A binder for NsrR, an HTH-type transcriptional repressor from Escherichia coli, faces a chemically mixed site. Aromatic and aliphatic side chains lie among serines, asparagines and charges of both signs, spread over helices and loops. The problem is to cover the greasy patches while giving a partner to each polar group that loses its water.

The target sequence is: MQLTSFTDYGLRALIYMASLPEGRMTSISEVTDVYGVSRNHMVKIINQLSRAGYVTAVRGKNGGIRLGKSASAIRIGDVVRELEPLSLVNCSSEFCHITPACRLKQALSKAVQSFLTELDNYTLADLVEENQPLYKLLLVE

The starting design, a minibinder of 67 residues, is: GSSMTLDEKAAAVIRSFEHMARKNPEDRAFYEQYIRAVRRNPENAYTYARNFADEYAEFLRDEAANQ

The predicted pose of the binder on its target:
Amino acid sequence: MQLTSFTDYGLRALIYMASLPEGRMTSISEVTDVYGVSRNHMVKIINQLSRAGYVTAVRGKNGGIRLGKSASAIRIGDVVRELEPLSLVNCSSEFCHITPACRLKQALSKAVQSFLTELDNYTLADLVEENQPLYKLLLVE
Amino acid sequence: GSSMTLDEKAAAVIRSFEHMARKNPEDRAFYEQYIRAVRRNPENAYTYARNFADEYAEFLRDEAANQ
Repeated sequence: MQLTSFTDYGLRALIYMASLPEGRMTSISEVTDVYGVSRNHMVKIINQLSRAGYVTAVRGKNGGIRLGKSASAIRIGDVVRELEPLSLVNCSSEFCHITPACRLKQALSKAVQSFLTELDNYTLADLVEENQPLYKLLLVE
Repeated sequence: GSSMTLDEKAAAVIRSFEHMARKNPEDRAFYEQYIRAVRRNPENAYTYARNFADEYAEFLRDEAANQ
């Protein structure tokens, strides 16, 4: 199972922002340079994170982007619920003739909830706090 | 008016991603990934309509104007 590129780079953007020194703004260009990802695609990801309250954008000459709430208040499971399409199988009658008797959709839905519940045990802060190897790799220390 | 059916929403989301892929050739691989996810399961269209809300709304307005 693999997260979509939207969710993957959304989480990576939040990790980068949380790894910066307190008060340091960043930019979409800086994030894209770190991860080698399309600027136009990252703009759309940051826009959604901002709408969801995970990122705050500040306009103007000294503006940029930063976390919209404390890293300790950002649960990884909540970010994934916001960004990731989590319907794993098509159970429409046009696609699957056993849909009326199919228990597979319910079982996979429960598995998805277990996956998210496990991620709810981690905040963004848990991923970055005192993580010196991470800071070195991101070139942020 | 009336809400879209799931299949109508999925088709509209797919068309919006096809449009974005044409406008942003450097991002085509991302939009093709998202199209495949919606085709695999139309319910995934709800997540993508939210994630690309502004682009999707603009696409629908433009599509309606061209009817």

All structures and binding outcomes here are computed, and none comes from an experiment. Mutations are always in the binder, and each mutant is compared with the template, the best design so far. The first template is the starting design, which cannot be placed reliably on the target.

What does Pro42Leu/Thr47Tyr do by putting two larger side chains into helix 3?

Prediction: The mutant is expected to be a weaker binder. Its position on the target is as uncertain as the template's, so no contact explains the loss.

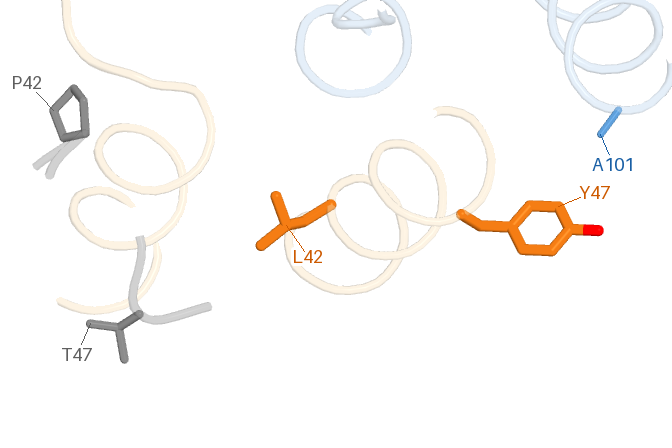
Pro42Leu/Thr47Tyr with target Ala101, the old binder overlaid on the new pose, with old side chains gray, new ones orange and target residues blue. In every panel, a dashed line is a polar contact in that particular model; the text follows the consensus of the predictions, so the two can differ.

How does Arg40Ile/Phe52Leu fare, removing a charge from helix 2 and a ring from the loop after helix 3?

Prediction: Predicted affinity falls. Neither aliphatic replacement can be assigned a partner, because the binding arrangement remains unresolved.

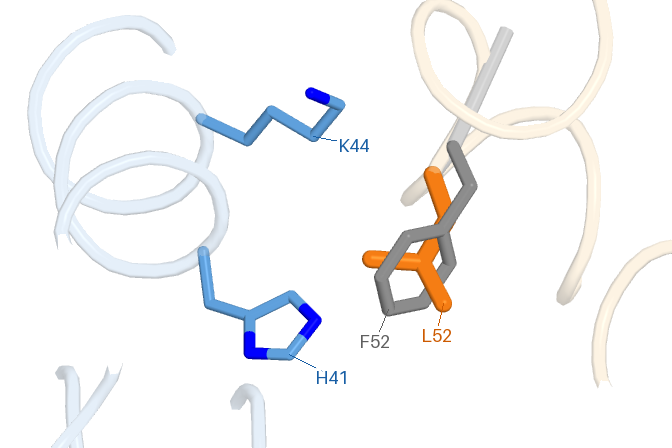
Phe52Leu with target His41 and Lys44, the old binder overlaid on the new pose.

What follows from Asn44Ile/Thr47Asn/Glu55Ser, which alters helix 3 twice and removes an acid from helix 4?

Prediction: The predicted effect is negative. There is still no dependable complex to interpret, and the three mutations cannot be judged separately.

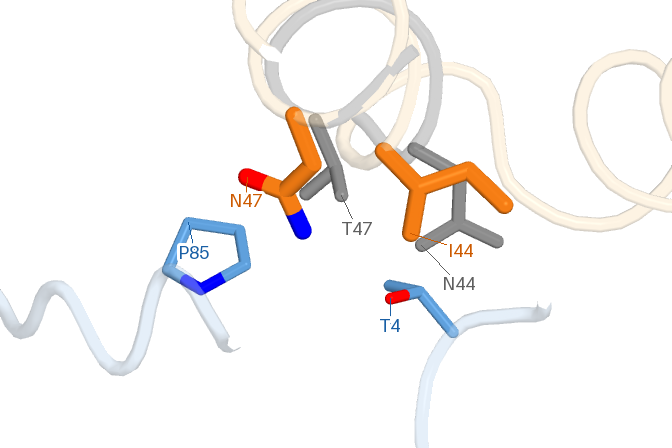
Asn44Ile/Thr47Asn with target Thr4 and Pro85, the old binder overlaid on the new pose.

What if Glu26His/Asn44Ile/Phe52Glu moves an acid between loops and makes helix 3 greasier?

Prediction: This combination is predicted to weaken binding. The binder again finds no definite placement, leaving the cause open.

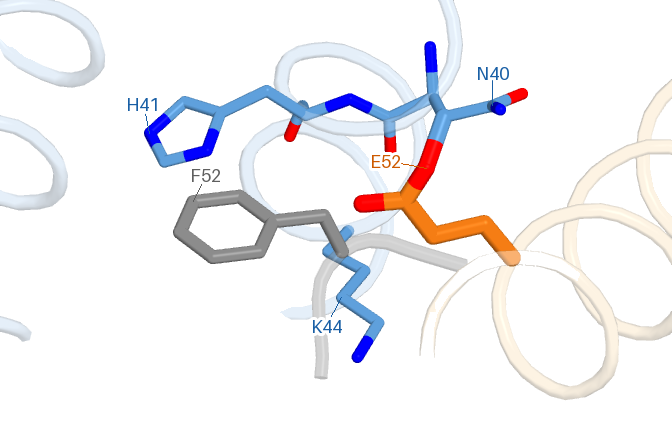
Phe52Glu with target Asn40, His41 and Lys44, the old binder overlaid on the new pose.

How does Gln33Glu/Arg50Lys/Glu55Asp compare, with one mutation each in helices 2, 3 and 4?

Prediction: Predicted affinity is about the same, so the template stays. Contacts can now be read, however. Binder Glu33 rests against target Thr4 and hydrogen-bonds to Ser5, Lys50 only grazes target Gln48 and Glu82, and Asp55 forms a salt bridge with target Lys44.

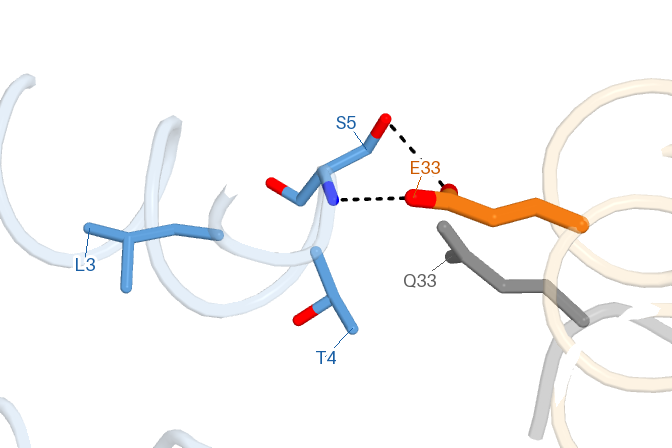
Gln33Glu with target Leu3, Thr4 and Ser5.

What about Gln33Asn/Glu43Gln/Glu55Asp, which shortens two side chains and neutralizes one in helix 3?

Prediction: The modelled interface improves greatly, and this mutant becomes the template. Binder Asp55 lies against target Lys44 in a salt bridge, Gln43 touches target Ser87, and Asn33 has no lasting partner. The shorter acid may suit the lysine, but the previous mutant also carries it, so the accompanying residues evidently matter.

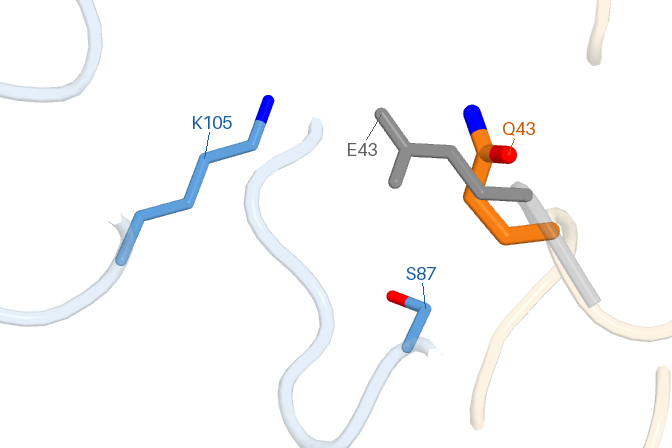
Glu43Gln with target Ser87 and Lys105.

What happens with Phe30Val/Asn41Thr/Asp55Glu, in helix 2, the following loop and helix 4?

Prediction: Predicted affinity falls sharply, and the placement becomes unreliable. In the template, Phe30 covers target Asn40 and His41, while Asn41 hydrogen-bonds to the target backbone at Ser87 and Val89. The branched replacements may lack the necessary reach, and the longer acid may fit target Lys44 less well.

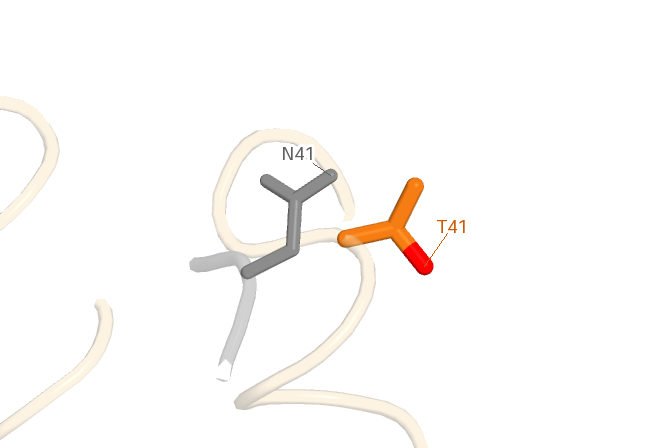
Asn41Thr, the old binder overlaid on the new pose, with no target residue near enough to draw.

Where does Asn41Ser/Phe52Met/Ala53Pro lead, altering two loops and the start of helix 4?

Prediction: The modelled interface deteriorates. Binder Ser41 still bonds to the target's Ser87 side chain and Val89 backbone, but loses the Ser87 backbone bond and the contact with Asn90. Met52 keeps the phenylalanine's partners, target Phe6 and Lys44, and Pro53 meets target Arg51 more fully than alanine does. The thinner network at position 41 is a plausible cause.

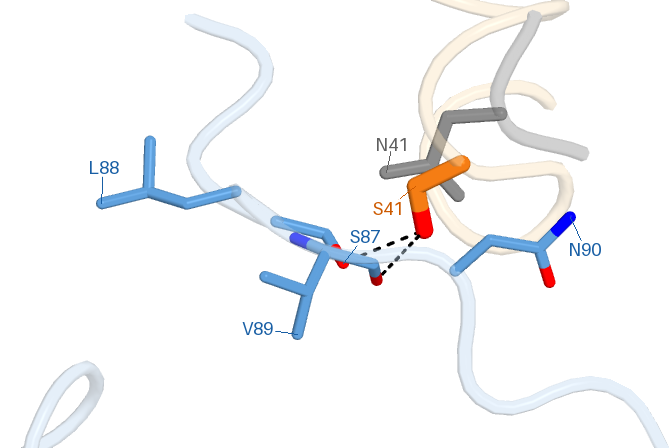
Asn41Ser with target Ser87, Leu88, Val89 and Asn90.

How does Phe30His/Asn41Ser behave, pairing that serine with a polar ring in helix 2?

Prediction: It is expected to be a much weaker binder. His30 keeps contact with target His41 and hydrogen-bonds to Ser5, but leaves Asn40, while binder Asp27 switches from target Asn40 to Ser38. Ser41 has the same reduced network as before. The new bonds may not repay the cost of burying a more polar ring.

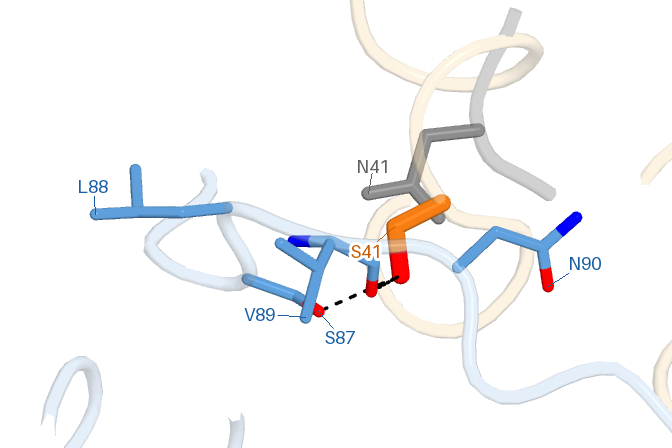
Asn41Ser beside the target loop from Ser87 to Asn90.

What comes of Phe30Tyr/Tyr48Thr/Asp54Tyr, which adds tyrosines to helices 2 and 4 and takes one from helix 3?

Prediction: The predicted effect is strongly negative, with no trustworthy placement. In the template, Tyr48 leans on target Pro85 and Asp54 pairs with target Arg51. Tyrosine cannot keep that salt bridge, though the smaller residue at 48 or the added hydroxyl at 30 could also contribute.

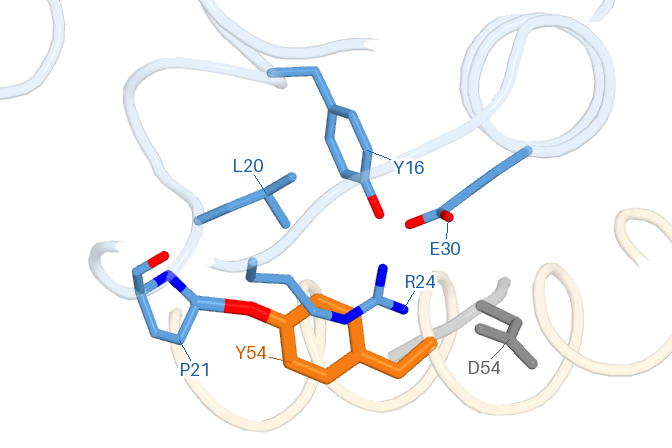
Asp54Tyr with target Tyr16, Leu20, Pro21, Arg24 and Glu30, the old binder overlaid on the new pose.

What does Thr47Arg/Asn51Met do with two longer side chains on one face of helix 3?

Prediction: The pair is predicted to weaken binding greatly, and the complex becomes uncertain. Template Thr47 sits against target Pro85, while Asn51 touches target Phe6 and hydrogen-bonds to the Leu83 backbone. Arginine may be too bulky here, and methionine has no side-chain amide to offer the target backbone.

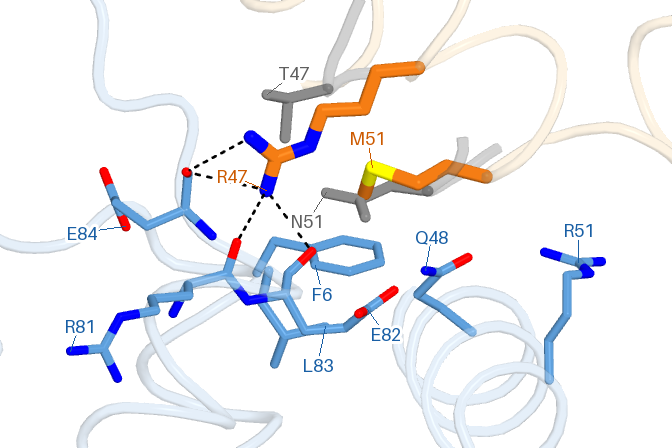
Thr47Arg/Asn51Met with target Phe6, Gln48, Arg51 and Arg81 through Glu84.

How does Asp27Thr/Phe30Leu fare, in helix 2 and the loop before it?

Prediction: Predicted affinity drops steeply, and no clear binding arrangement survives. Both original residues contact target Asn40, the aspartate through a hydrogen bond. Leucine preserves hydrophobicity, so a flat ring may matter at 30, although the loss of Asp27 could equally be responsible.

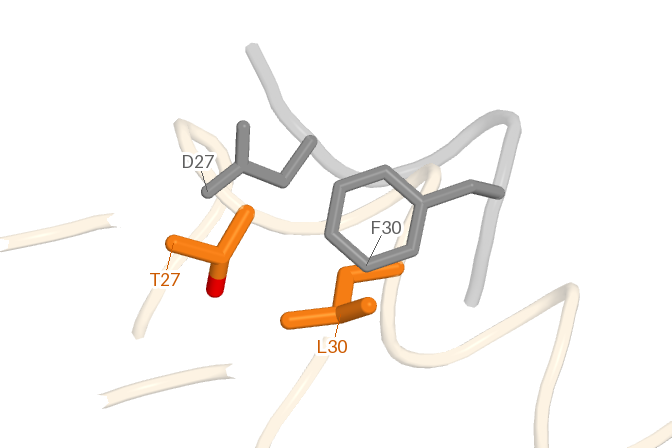
Asp27Thr/Phe30Leu, the old binder overlaid on the new pose, with no target residue within drawing range.

What if Ser3Asn/Phe30His/Asn41Ser adds a mutation near the amino terminus to an earlier pair?

Prediction: The modelled interface deteriorates severely. Binder position 3 has no consistent target partner as either residue. His30 and Ser41 repeat their earlier contacts, and Asp27 again leaves target Asn40, so that pair probably accounts for the loss.

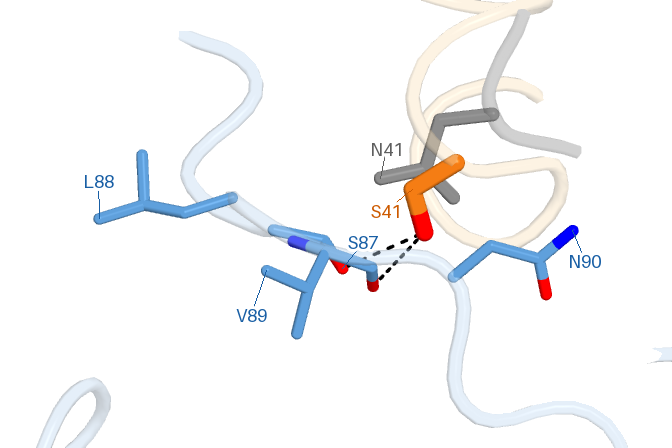
Asn41Ser alongside target Ser87, Leu88, Val89 and Asn90.

What is the effect of Asn41Ser/Arg50Lys, which combines the loop serine with a different base in helix 3?

Prediction: A weaker binder is expected. Lys50 retains the salt bridge and backbone contact with target Glu82, but the hydrogen bond from its own backbone to target Arg51 is gone. Ser41 now holds nothing steadily, and binder Tyr34 shifts from target Phe6 to Ser5. Either mutation could underlie these losses.

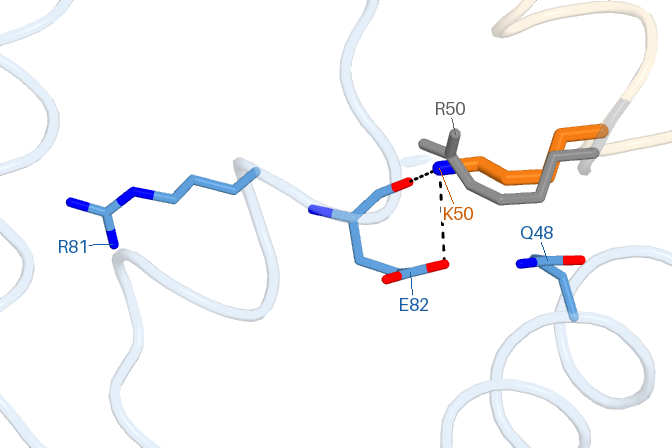
Arg50Lys with target Gln48, Arg81 and Glu82.

How does Phe30Ser/Ala53Asp/Asp55Glu compare, with a small polar residue in helix 2 and two acidic replacements in helix 4?

Prediction: The predicted effect is large and negative, and the binder's position is no longer dependable. Serine cannot cover target Asn40 and His41 as a ring does. Ala53 only brushes target Arg51, so it has little contact to lose, while the return to Glu55 may disturb the pairing with target Lys44.

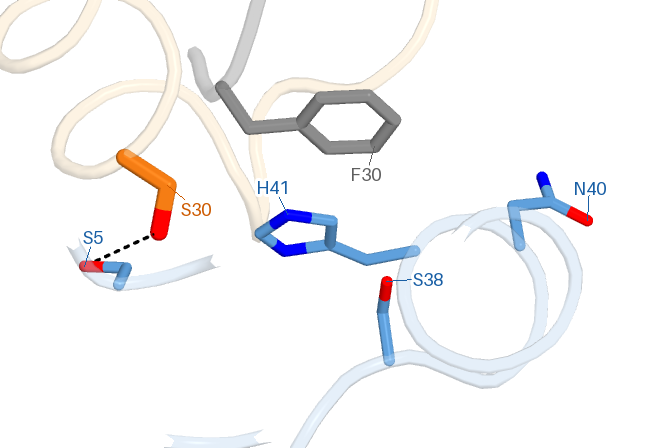
Phe30Ser with target Ser5, Ser38, Asn40 and His41.

What happens when Asn24Glu/Asn33Gln/Gln43Glu places an acid in the loop before helix 2 and restores two starting residues?

Prediction: Predicted affinity rises, and all three mutations pass into the template. Binder Glu24 forms a salt bridge with target Lys44, where asparagine has no regular partner. Glu43 pairs with target Lys105 and hydrogen-bonds to Ser87, while Gln33 just skims target Ser5. The two new charge pairs are a likely explanation. Binder Asp27 and Phe30 both leave target Asn40, so those contacts appear dispensable.

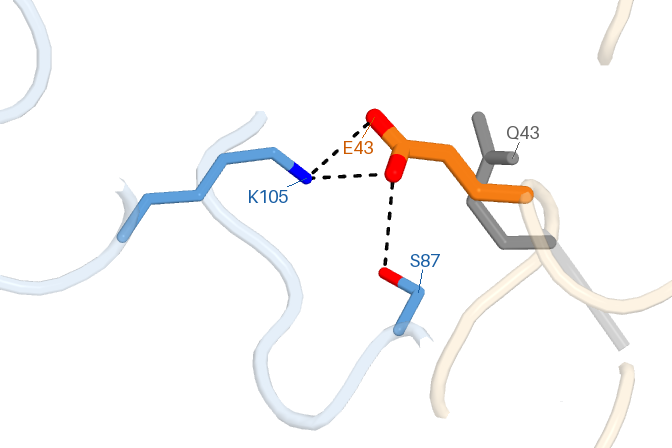
Gln43Glu with target Ser87 and Lys105.

How does this template respond to Phe30His/Asn41Ser/Asp55Ser, which joins the familiar pair to a serine in helix 4?

Prediction: The mutations are predicted to weaken binding. His30 bonds to target Ser5 but lacks the contact that Phe30 now makes with target Tyr9. Ser41 holds only target Ser87, giving up Val89 and Asn90. Ser55 loses the salt bridge to target Lys44, which gains a hydrogen bond from binder Tyr31.

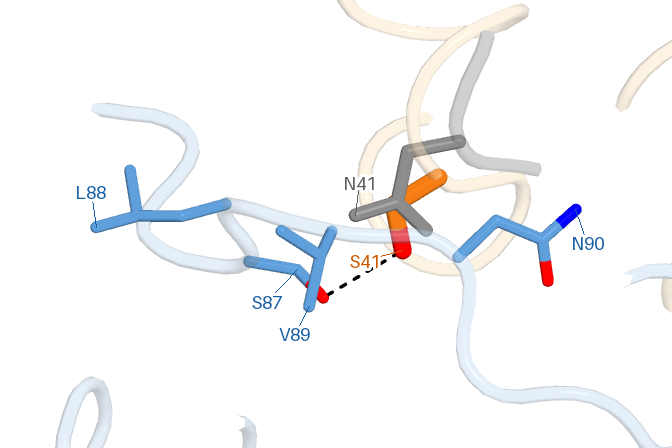
Asn41Ser with target residues Ser87 through Asn90.

What does Tyr48Leu/Asp55Ser do, trimming a ring from helix 3 and a charge from helix 4?

Prediction: The mutant is expected to be a stronger binder and becomes the template. Leu48 keeps the contact with target Pro85, whose nonpolar ring suits an aliphatic partner. Ser55 scarcely reaches target Lys44, but binder Glu24 still pairs with that lysine and Tyr31 again bonds to it, perhaps making a second acid unnecessary. Binder Gln33 also gains contacts with target Thr4 and the Ser5 backbone. Neither mutation is tested alone, so the credit cannot be divided.

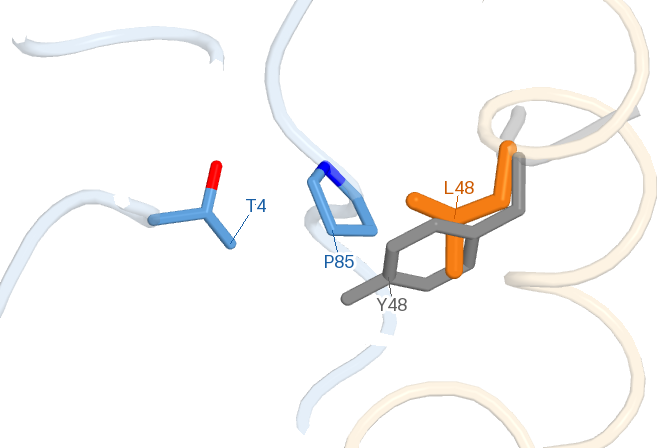
Tyr48Leu with target Thr4 and Pro85.

This mutant is the best of the series. It differs from the start by Asn24Glu/Tyr48Leu/Glu55Ser, has a confidently modelled interface, and is predicted to bind far more strongly.

Its sequence is: GSSMTLDEKAAAVIRSFEHMARKEPEDRAFYEQYIRAVRRNPENAYTLARNFADSYAEFLRDEAANQ

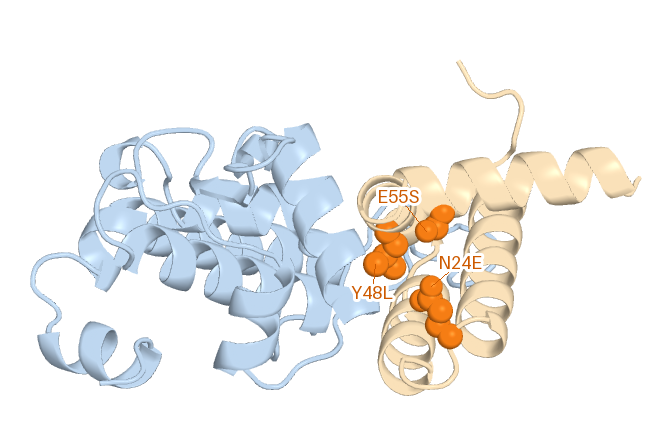
The whole final complex, with the target pale blue, the binder pale orange and the side chains of Asn24Glu/Tyr48Leu/Glu55Ser as orange spheres.

The predictions favor a binder that brings aromatic rings to the target patch around Ser5, Phe6 and His41. Binder Phe30, Tyr34 and Phe52 supply them, with Gln33 hydrogen-bonding alongside. Every mutant that replaces Phe30, whether with valine, leucine, serine, histidine or tyrosine, has lower predicted affinity, though each carries other mutations too.

Along the target stretch from Leu83 to Asn90, the favored side chains are amides that can bond to backbone, as binder Asn41, Asn44 and Asn51 do. Between them, the moderately sized Thr47 and Leu48 cover target Pro85. The surrounding charges are met by their opposites: binder Glu24 with target Lys44, binder Arg50 with target Glu82, and binder Asp54 with target Arg51. Position 55 appears to suit a short side chain, which can be neutral when target Lys44 has other partners.

The predictions argue against losing the phenyl ring at 30 or putting serine or threonine at 41. More tentatively, since these mutations are seen less often and only in combination, they disfavor long side chains at 47 and 51, removal of the acid at 54, and glutamate at 55.